The target is a TonB C-terminal domain-containing protein from Crocinitomicaceae.

Target sequence: MKKLNAILFFALFLTTTAFGQISGDVVKDNRKITTELPYVIEGHITGKITIQISVDALGDISSSKVLDDKSTIKSTPAKIKALNHVSKFKFEPGTWFPKFHQGEIVITMVRPN

Starting binder sequence: MSKEDMSPEELKEYRIYYILGEIGEIFDDLNGPVSLRMARRFIEEMFRNGDISEEEREELLRRAEQ

Modelled complex:
């Protein structure tokens, strides 16, 4: 019983982190994220904001941009909140990765009430 | 206090303060002074986008002047 519940809980955690939240060359090249930041944040509107990122050799996000055509939220305040949140993500460092390593992060915004 | 214990009017008030707080956090992140003009622009954009109701827009605009 307890072991089955732990396995189910662990599997649910893995499946939520694996499906569609991060994509692009960083995933294709198996570049690991080193931060434990959530992909779901609170905001004034419920929806999704897709952010294109470029990762440098230090693993820092060197640039980011909202992709409006892949986002359901148009609000500037919400986009800024998501961009600030994504700026805190870090990837494993490495000079063997592309200098401008491309990816996309989908942030889900949930209205708290 | 639990949101489940709130009356409809208390929930409306909570949402108004939440949105005002969210706008304030943006000014903090930009390291800029709070601007009534910019706060009004954000509120109008939220309304144009359908993010808030006309009632919410009116109340937010009133509160932003305080």
């Amino acid at each position: 019983m307890k072991k089955l519940n732990a396995i189910l809980f662990f599997a649910l955690f893995l499946t939520t982190t694996a499906f569609g939240q991060i994509s692009g060359d960083v995933v294709k090249d198996n570049r690991k994220i080193t931060t434990e930041l959530p992909y779901v944040i609170e905001g004034h509107i419920t929806g999704k904001i897709t952010i294109q990122i470029s990762v440098d050799a230090l693993g820092d996000i060197s640039s980011s941009k909202v992709l409006d055509d892949k986002s359901t939220i148009k609000s500037t305040p919400a986009k800024i909140k998501a961009l600030n949140h994504v700026s805190k993500f870090k990837f494993e460092p490495g000079t063997w990765f592309p200098k401008f390593h491309q990816g996309e992060i989908v942030i889900t915004m949930v209205r708290p009430n | 206090m639990s949101k489940e214990d709130m009356s409809p009017e208390e929930l409306k008030e909570y949402r108004i303060y939440y949105i005002l707080g969210e706008i304030g956090e943006i000014f903090d992140d930009l390291n800029g002074p709070v601007s009534l003009r910019m706060a009004r622009r954000f509120i109008e954009e939220m309304f144009r986008n359908g993010d808030i109701s006309e009632e919410e827009r009116e109340e937010l605009l009133r509160r932003a002047e305080q």

Every structure and binding outcome here comes from prediction, not measurement.

## Candidate 1

Problem: What happens when the starting binder takes E22Y in helix 1 and F42Q in helix 2?

Solution: Computed binding goes down. In the parent, binder Glu22 hydrogen-bonds to target His44 and forms a salt bridge with Lys81, while binder Phe42 rests against target Thr76 and Pro77. The candidate cannot be placed reliably on the target. Losing either the charge or the nonpolar packing could be responsible.

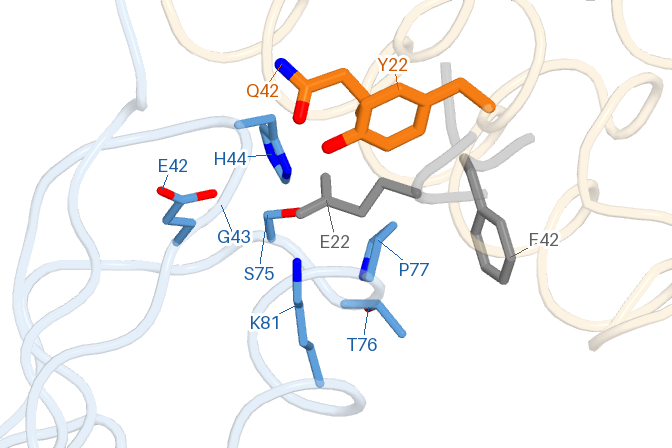
E22Y and F42Q overlaid on the parent's pose near target His44, Pro77 and Lys81, with old side chains gray, new ones orange and target residues blue. In every panel, a dashed line is a polar contact in that particular model; a bond that most other predictions lack is treated as absent in the text.

## Candidate 2

Problem: How does R15S, in helix 1, compare with the parent?

Solution: It is predicted to be harmless, but brings no gain and is not kept. Binder Arg15 hydrogen-bonds to the backbone of target His44 and lies against target Arg111, another positive residue. Ser15 instead hydrogen-bonds to Arg111. Elsewhere, binder Glu25 gains a salt bridge with target Lys81, and binder Asn49 and Asp51 gain hydrogen bonds to target Ser75. These gains and reduced repulsion may offset the lost arginine contacts.

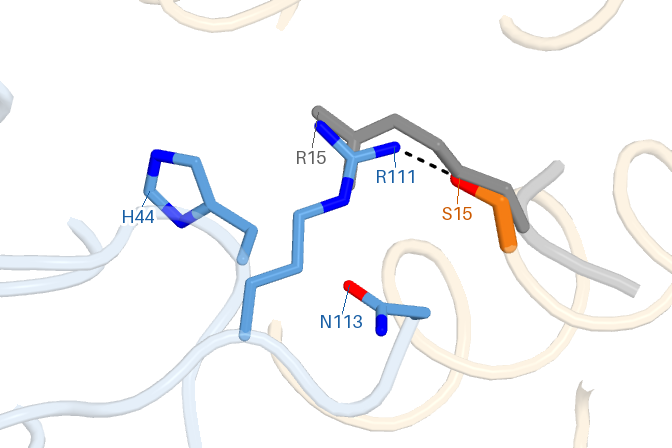
R15S with target His44, Arg111 and Asn113.

## Candidate 3

Problem: What does R15L do alongside E56I in helix 3?

Solution: The pair underperforms in silico, with no dependable bound structure. Leucine cannot reproduce the arginine's hydrogen bond to target His44. Binder Glu56 has no lasting target contact, but replacing it might affect the fold, so the cause stays open.

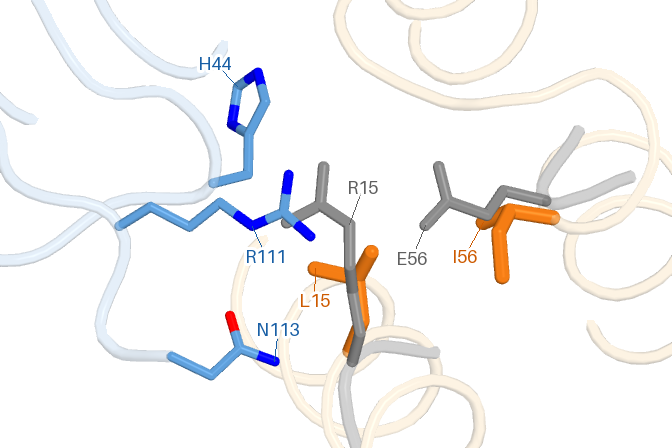
R15L and E56I overlaid on the parent's pose, with target His44, Arg111 and Asn113.

## Candidate 4

Problem: How do Y18A in helix 1 and E45I in helix 2 fare together?

Solution: Predicted binding is weaker, and the binder's placement is uncertain. Binder Tyr18 normally covers target Gly43 and Pro112 and hydrogen-bonds to the Gly43 backbone. Binder Glu45 hydrogen-bonds to the backbone and side chain of target Thr76. Neither new side chain can make such bonds, though their separate costs are unknown.

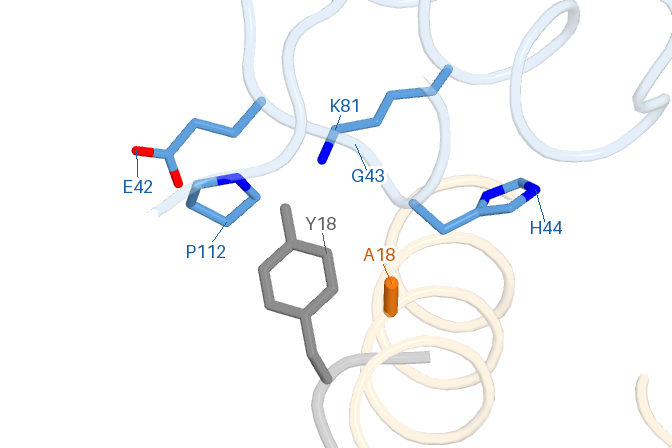
Y18A near target Gly43, His44 and Pro112.

## Candidate 5

Problem: What is the effect of D51S, in the loop after helix 2?

Solution: The substitution is predicted to be harmful. Binder Asp51 hydrogen-bonds to target His44 and nestles against His44 and Ile45. No trustworthy complex emerges with serine, which may lack the reach or charge to hold this patch.

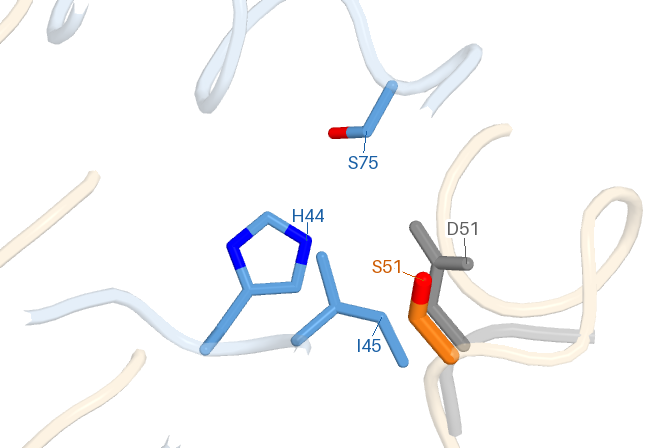
D51S overlaid on the parent's pose beside target His44, Ile45 and Ser75.

## Candidate 6

Problem: How does the binder respond to I26Y in helix 1?

Solution: Its computed binding goes down. Binder Ile26 sits against target Pro77 and Ile80, a nonpolar surface suited to a branched hydrocarbon. Tyrosine may be too bulky or polar here, although its own contacts cannot be reliably modelled.

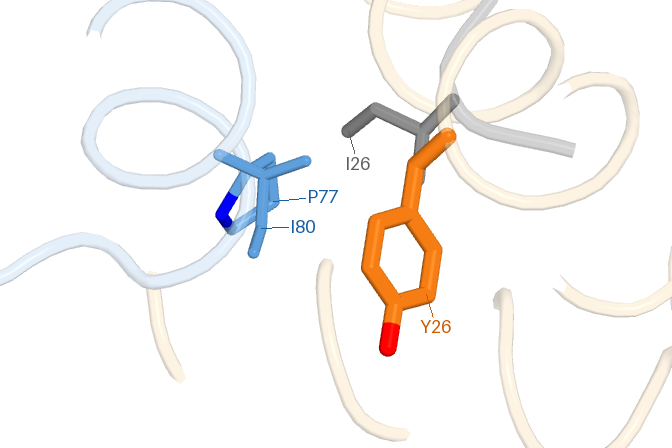
I26Y with target Pro77 and Ile80.

## Candidate 7

Problem: What follows from M46H in helix 2?

Solution: This candidate underperforms in silico. The flexible binder Met46 fits against target His44 and Pro77. A rigid, more polar histidine ring may fill that space poorly, but the model is too uncertain to show it.

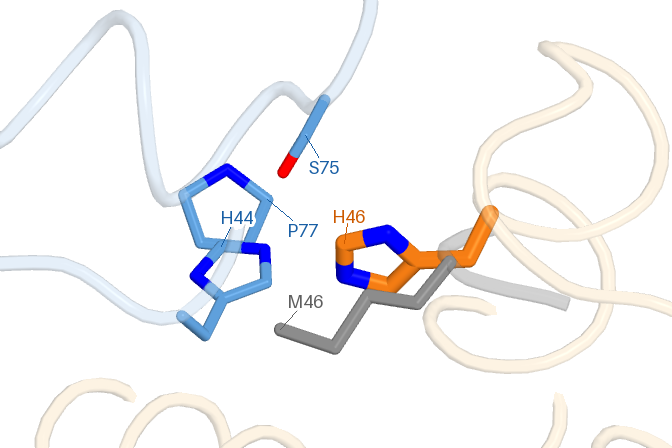
M46H with target His44, Ser75 and Pro77.

## Candidate 8

Problem: How does M46Q fare at the same position?

Solution: Predicted binding is weaker than the parent's, with no clear docking arrangement. Glutamine resembles methionine in length and flexibility but ends in a polar amide. Taken with M46H, this suggests that packing against target His44 and Pro77 depends on nonpolar character.

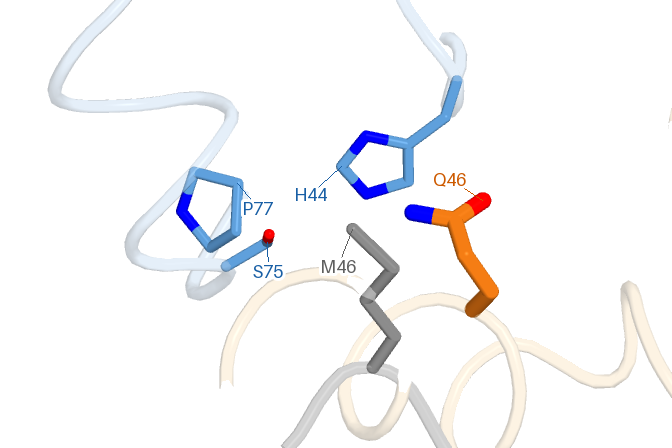
M46Q overlaid on the parent's pose near target His44, Ser75 and Pro77.

## Candidate 9

Problem: What does Y18S do in helix 1?

Solution: Computed binding stays about level, and the parent is retained. Binder Ser18 makes no persistent target contact, giving up those with Gly43 and Pro112. The salt bridge from binder Glu22 to target Lys81 also disappears. The contacts do not explain this tolerance, but neither the ring nor that bridge appears essential.

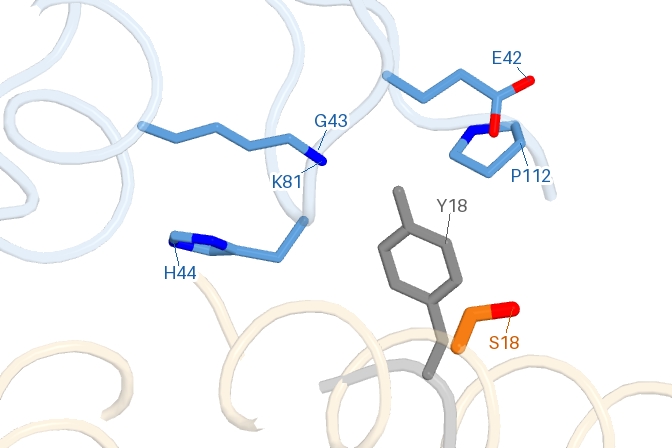
Y18S near target Gly43, Lys81 and Pro112.

## Candidate 10

Problem: What happens with D51Y in the loop?

Solution: Tyrosine is predicted to be harmful here, and the complex is poorly defined. A large neutral ring replaces the small acid beside target His44 and Ile45. Since serine also underperforms, lost charge is a plausible common cause.

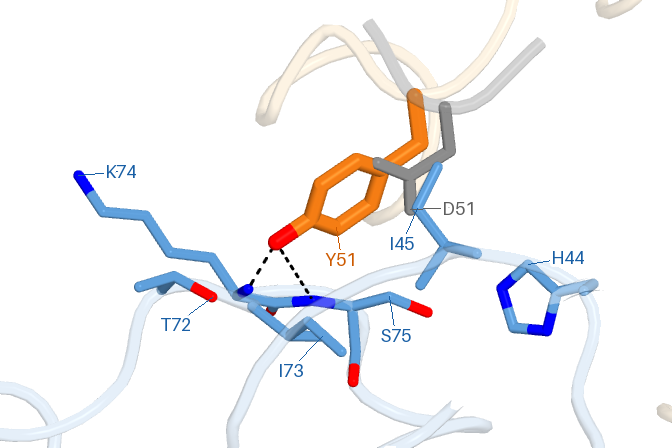
D51Y near target His44, Ile45, Lys74 and Ser75.

## Candidate 11

Problem: How do Y14F and I19A, both in helix 1, affect the design?

Solution: Together they underperform in silico. In the parent, binder Tyr14 only grazes target Pro112 and Asn113, and binder Ile19 just brushes target His44. Such light contacts do not readily explain the decline, and the candidate offers no reliable structure to inspect.

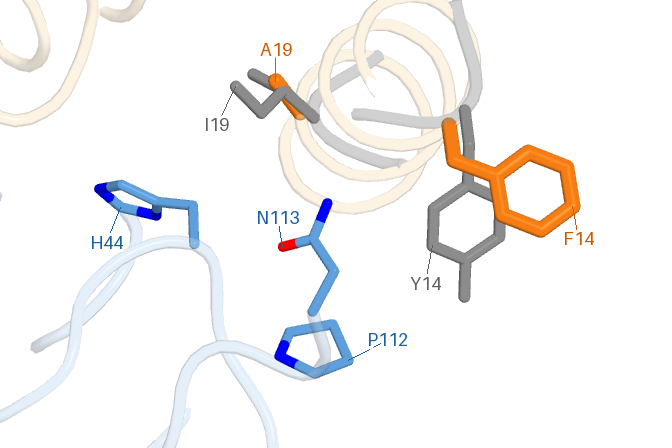
Y14F and I19A overlaid on the parent's pose, with target His44, Pro112 and Asn113.

## Candidate 12

Problem: What is the effect of D51E in the loop?

Solution: Computed binding goes up, and this candidate becomes the parent. Binder Glu51 keeps the hydrogen bond to target His44 and the packing against Ile45. It also lies against target Ser75, hydrogen-bonding to its side chain and backbone. Unlike serine or tyrosine, glutamate preserves the acid, and its extra methylene probably lets it bridge the target loops carrying His44 and Ser75.

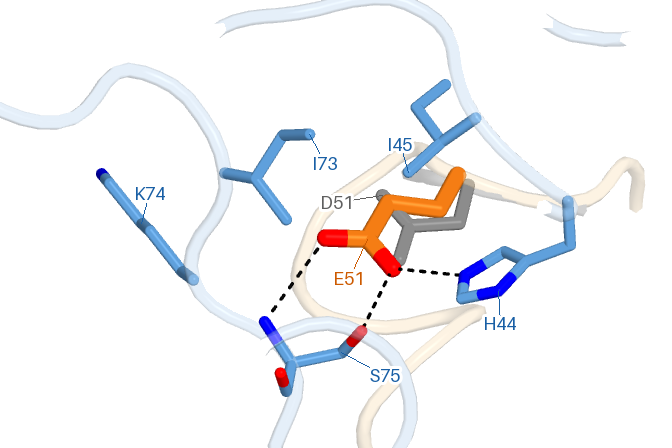
D51E near target His44, Ile45 and Ser75.

## Candidate 13

Problem: How does R15N fare in the parent carrying D51E?

Solution: Predicted binding is weaker. Binder Asn15 hydrogen-bonds to target Asn113 but loses the arginine's contacts with His44 and Arg111. Removing the neighboring like charge is evidently not enough. Serine's bond to Arg111 may have been better compensation, though it was tested in a different parent.

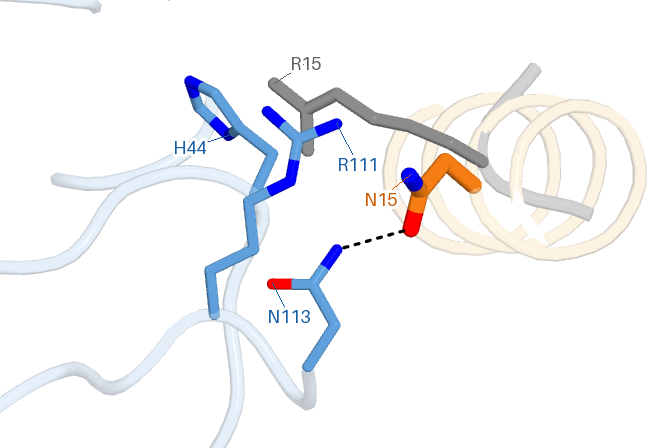
R15N with target His44, Arg111 and Asn113.

## Candidate 14

Problem: What comes of combining I19L in helix 1 with E45V in helix 2?

Solution: Computed binding goes down sharply, leaving no credible bound arrangement. Binder Ile19 only skims target His44, whereas binder Glu45 lies against target Ser75 and Thr76 and hydrogen-bonds to the latter. Valine's inability to keep that bonding is the likelier cause, consistent with the pair containing E45I, but neither candidate isolates position 45.

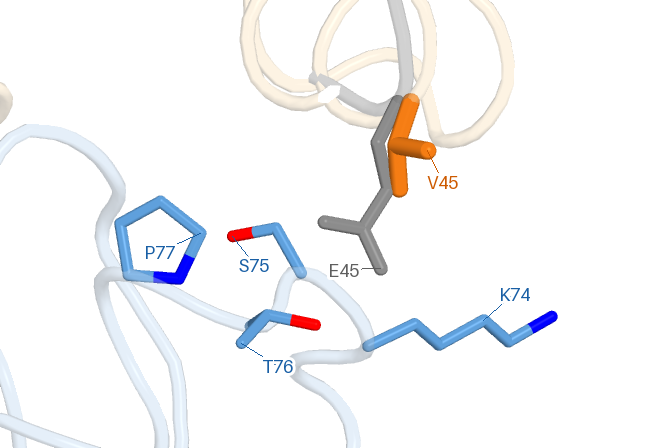
E45V overlaid on the parent's pose near target Ser75 and Thr76.

## Candidate 15

Problem: How does I26H in helix 1 compare with the parent?

Solution: It underperforms in silico. Binder His26 still touches target Pro77 and Ile80, so its contact partners alone do not explain the drop. As with tyrosine, a ring bearing polar atoms may suit this hydrophobic patch less well than isoleucine.

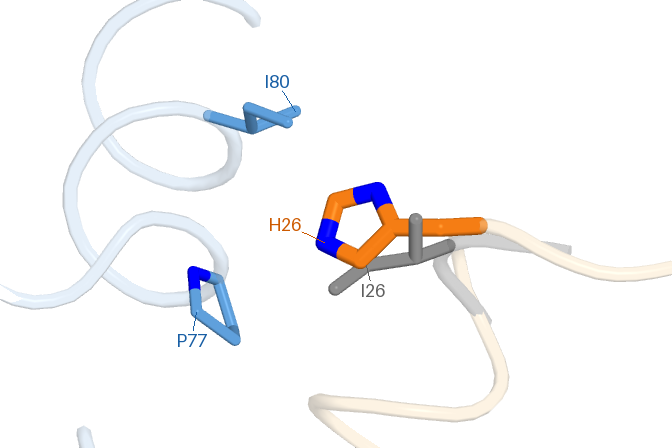
I26H with target Pro77 and Ile80.

## Candidate 16

Problem: What does E45D do in helix 2?

Solution: Predicted binding is much stronger, and E45D joins D51E in the parent. Binder Asp45 keeps the hydrogen bonds to target Thr76 and the packing against Ser75, though it no longer packs against Thr76. Meanwhile, binder Phe42 trades contact with target Thr76 for Ile80. The shorter acid may let helix 2 settle so that the phenyl ring meets a more hydrophobic partner.

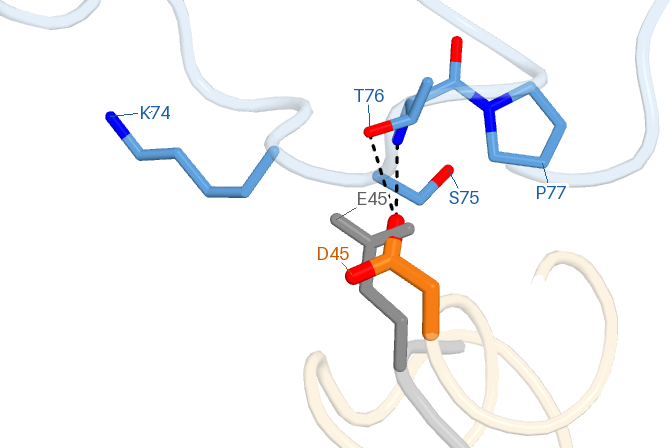
E45D near target Ser75, Thr76 and Pro77.

## Candidate 17

Problem: How do G32A, in the loop after helix 1, and A39K, in helix 2, fare together?

Solution: They outperform the parent in silico, and both are kept. Neither position makes sustained target contact before or after, so direct contacts do not explain the gain. Alanine might stiffen the loop, or lysine might improve the binder's surface charge, but their effects are not separated.

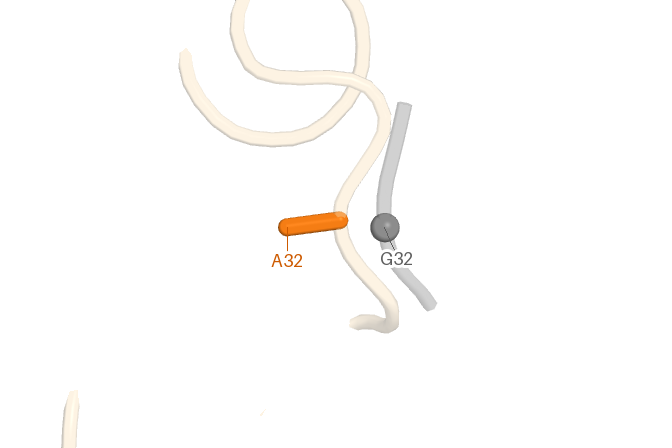
G32A, with no target residue near enough to be drawn.

## The resulting design

Candidate 17 is the best overall. It carries G32A, A39K, E45D and D51E, and its predicted binding is much stronger than the starting binder's, with a confidently modelled interface.

Final binder sequence: MSKEDMSPEELKEYRIYYILGEIGEIFDDLNAPVSLRMKRRFIEDMFRNGEISEEEREELLRRAEQ

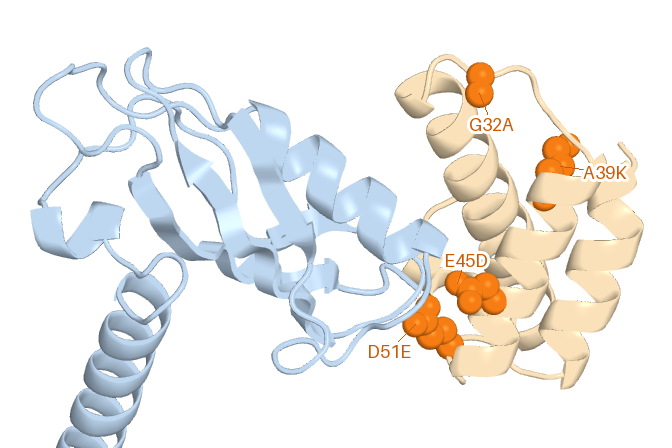
The whole final complex, with the target pale blue, the binder pale orange and side chains that differ from the start as orange spheres.

## What this target wants

The predictions favor acids of specific lengths facing the target's loops: glutamate at binder position 51 to span target His44 and Ser75, and aspartate at position 45 to hydrogen-bond to the adjoining Thr76. They also favor nonpolar side chains around target Pro77, with binder Ile26 and Phe42 reaching target Ile80 and binder Met46 reaching target His44. In the modelled complex, binder Glu22 engages target His44 and Lys81, and binder Asp29 hydrogen-bonds to target Asn84, though neither is tested alone.

Binder positions 15 and 18 each tolerate serine in the starting design, and Ala32 with Lys39 is favored away from the interface. The predictions argue against serine or tyrosine at 51, polar rings at 26, polar replacements at 46, asparagine at 15 and, on evidence from paired substitutions only, branched hydrophobic residues at 45.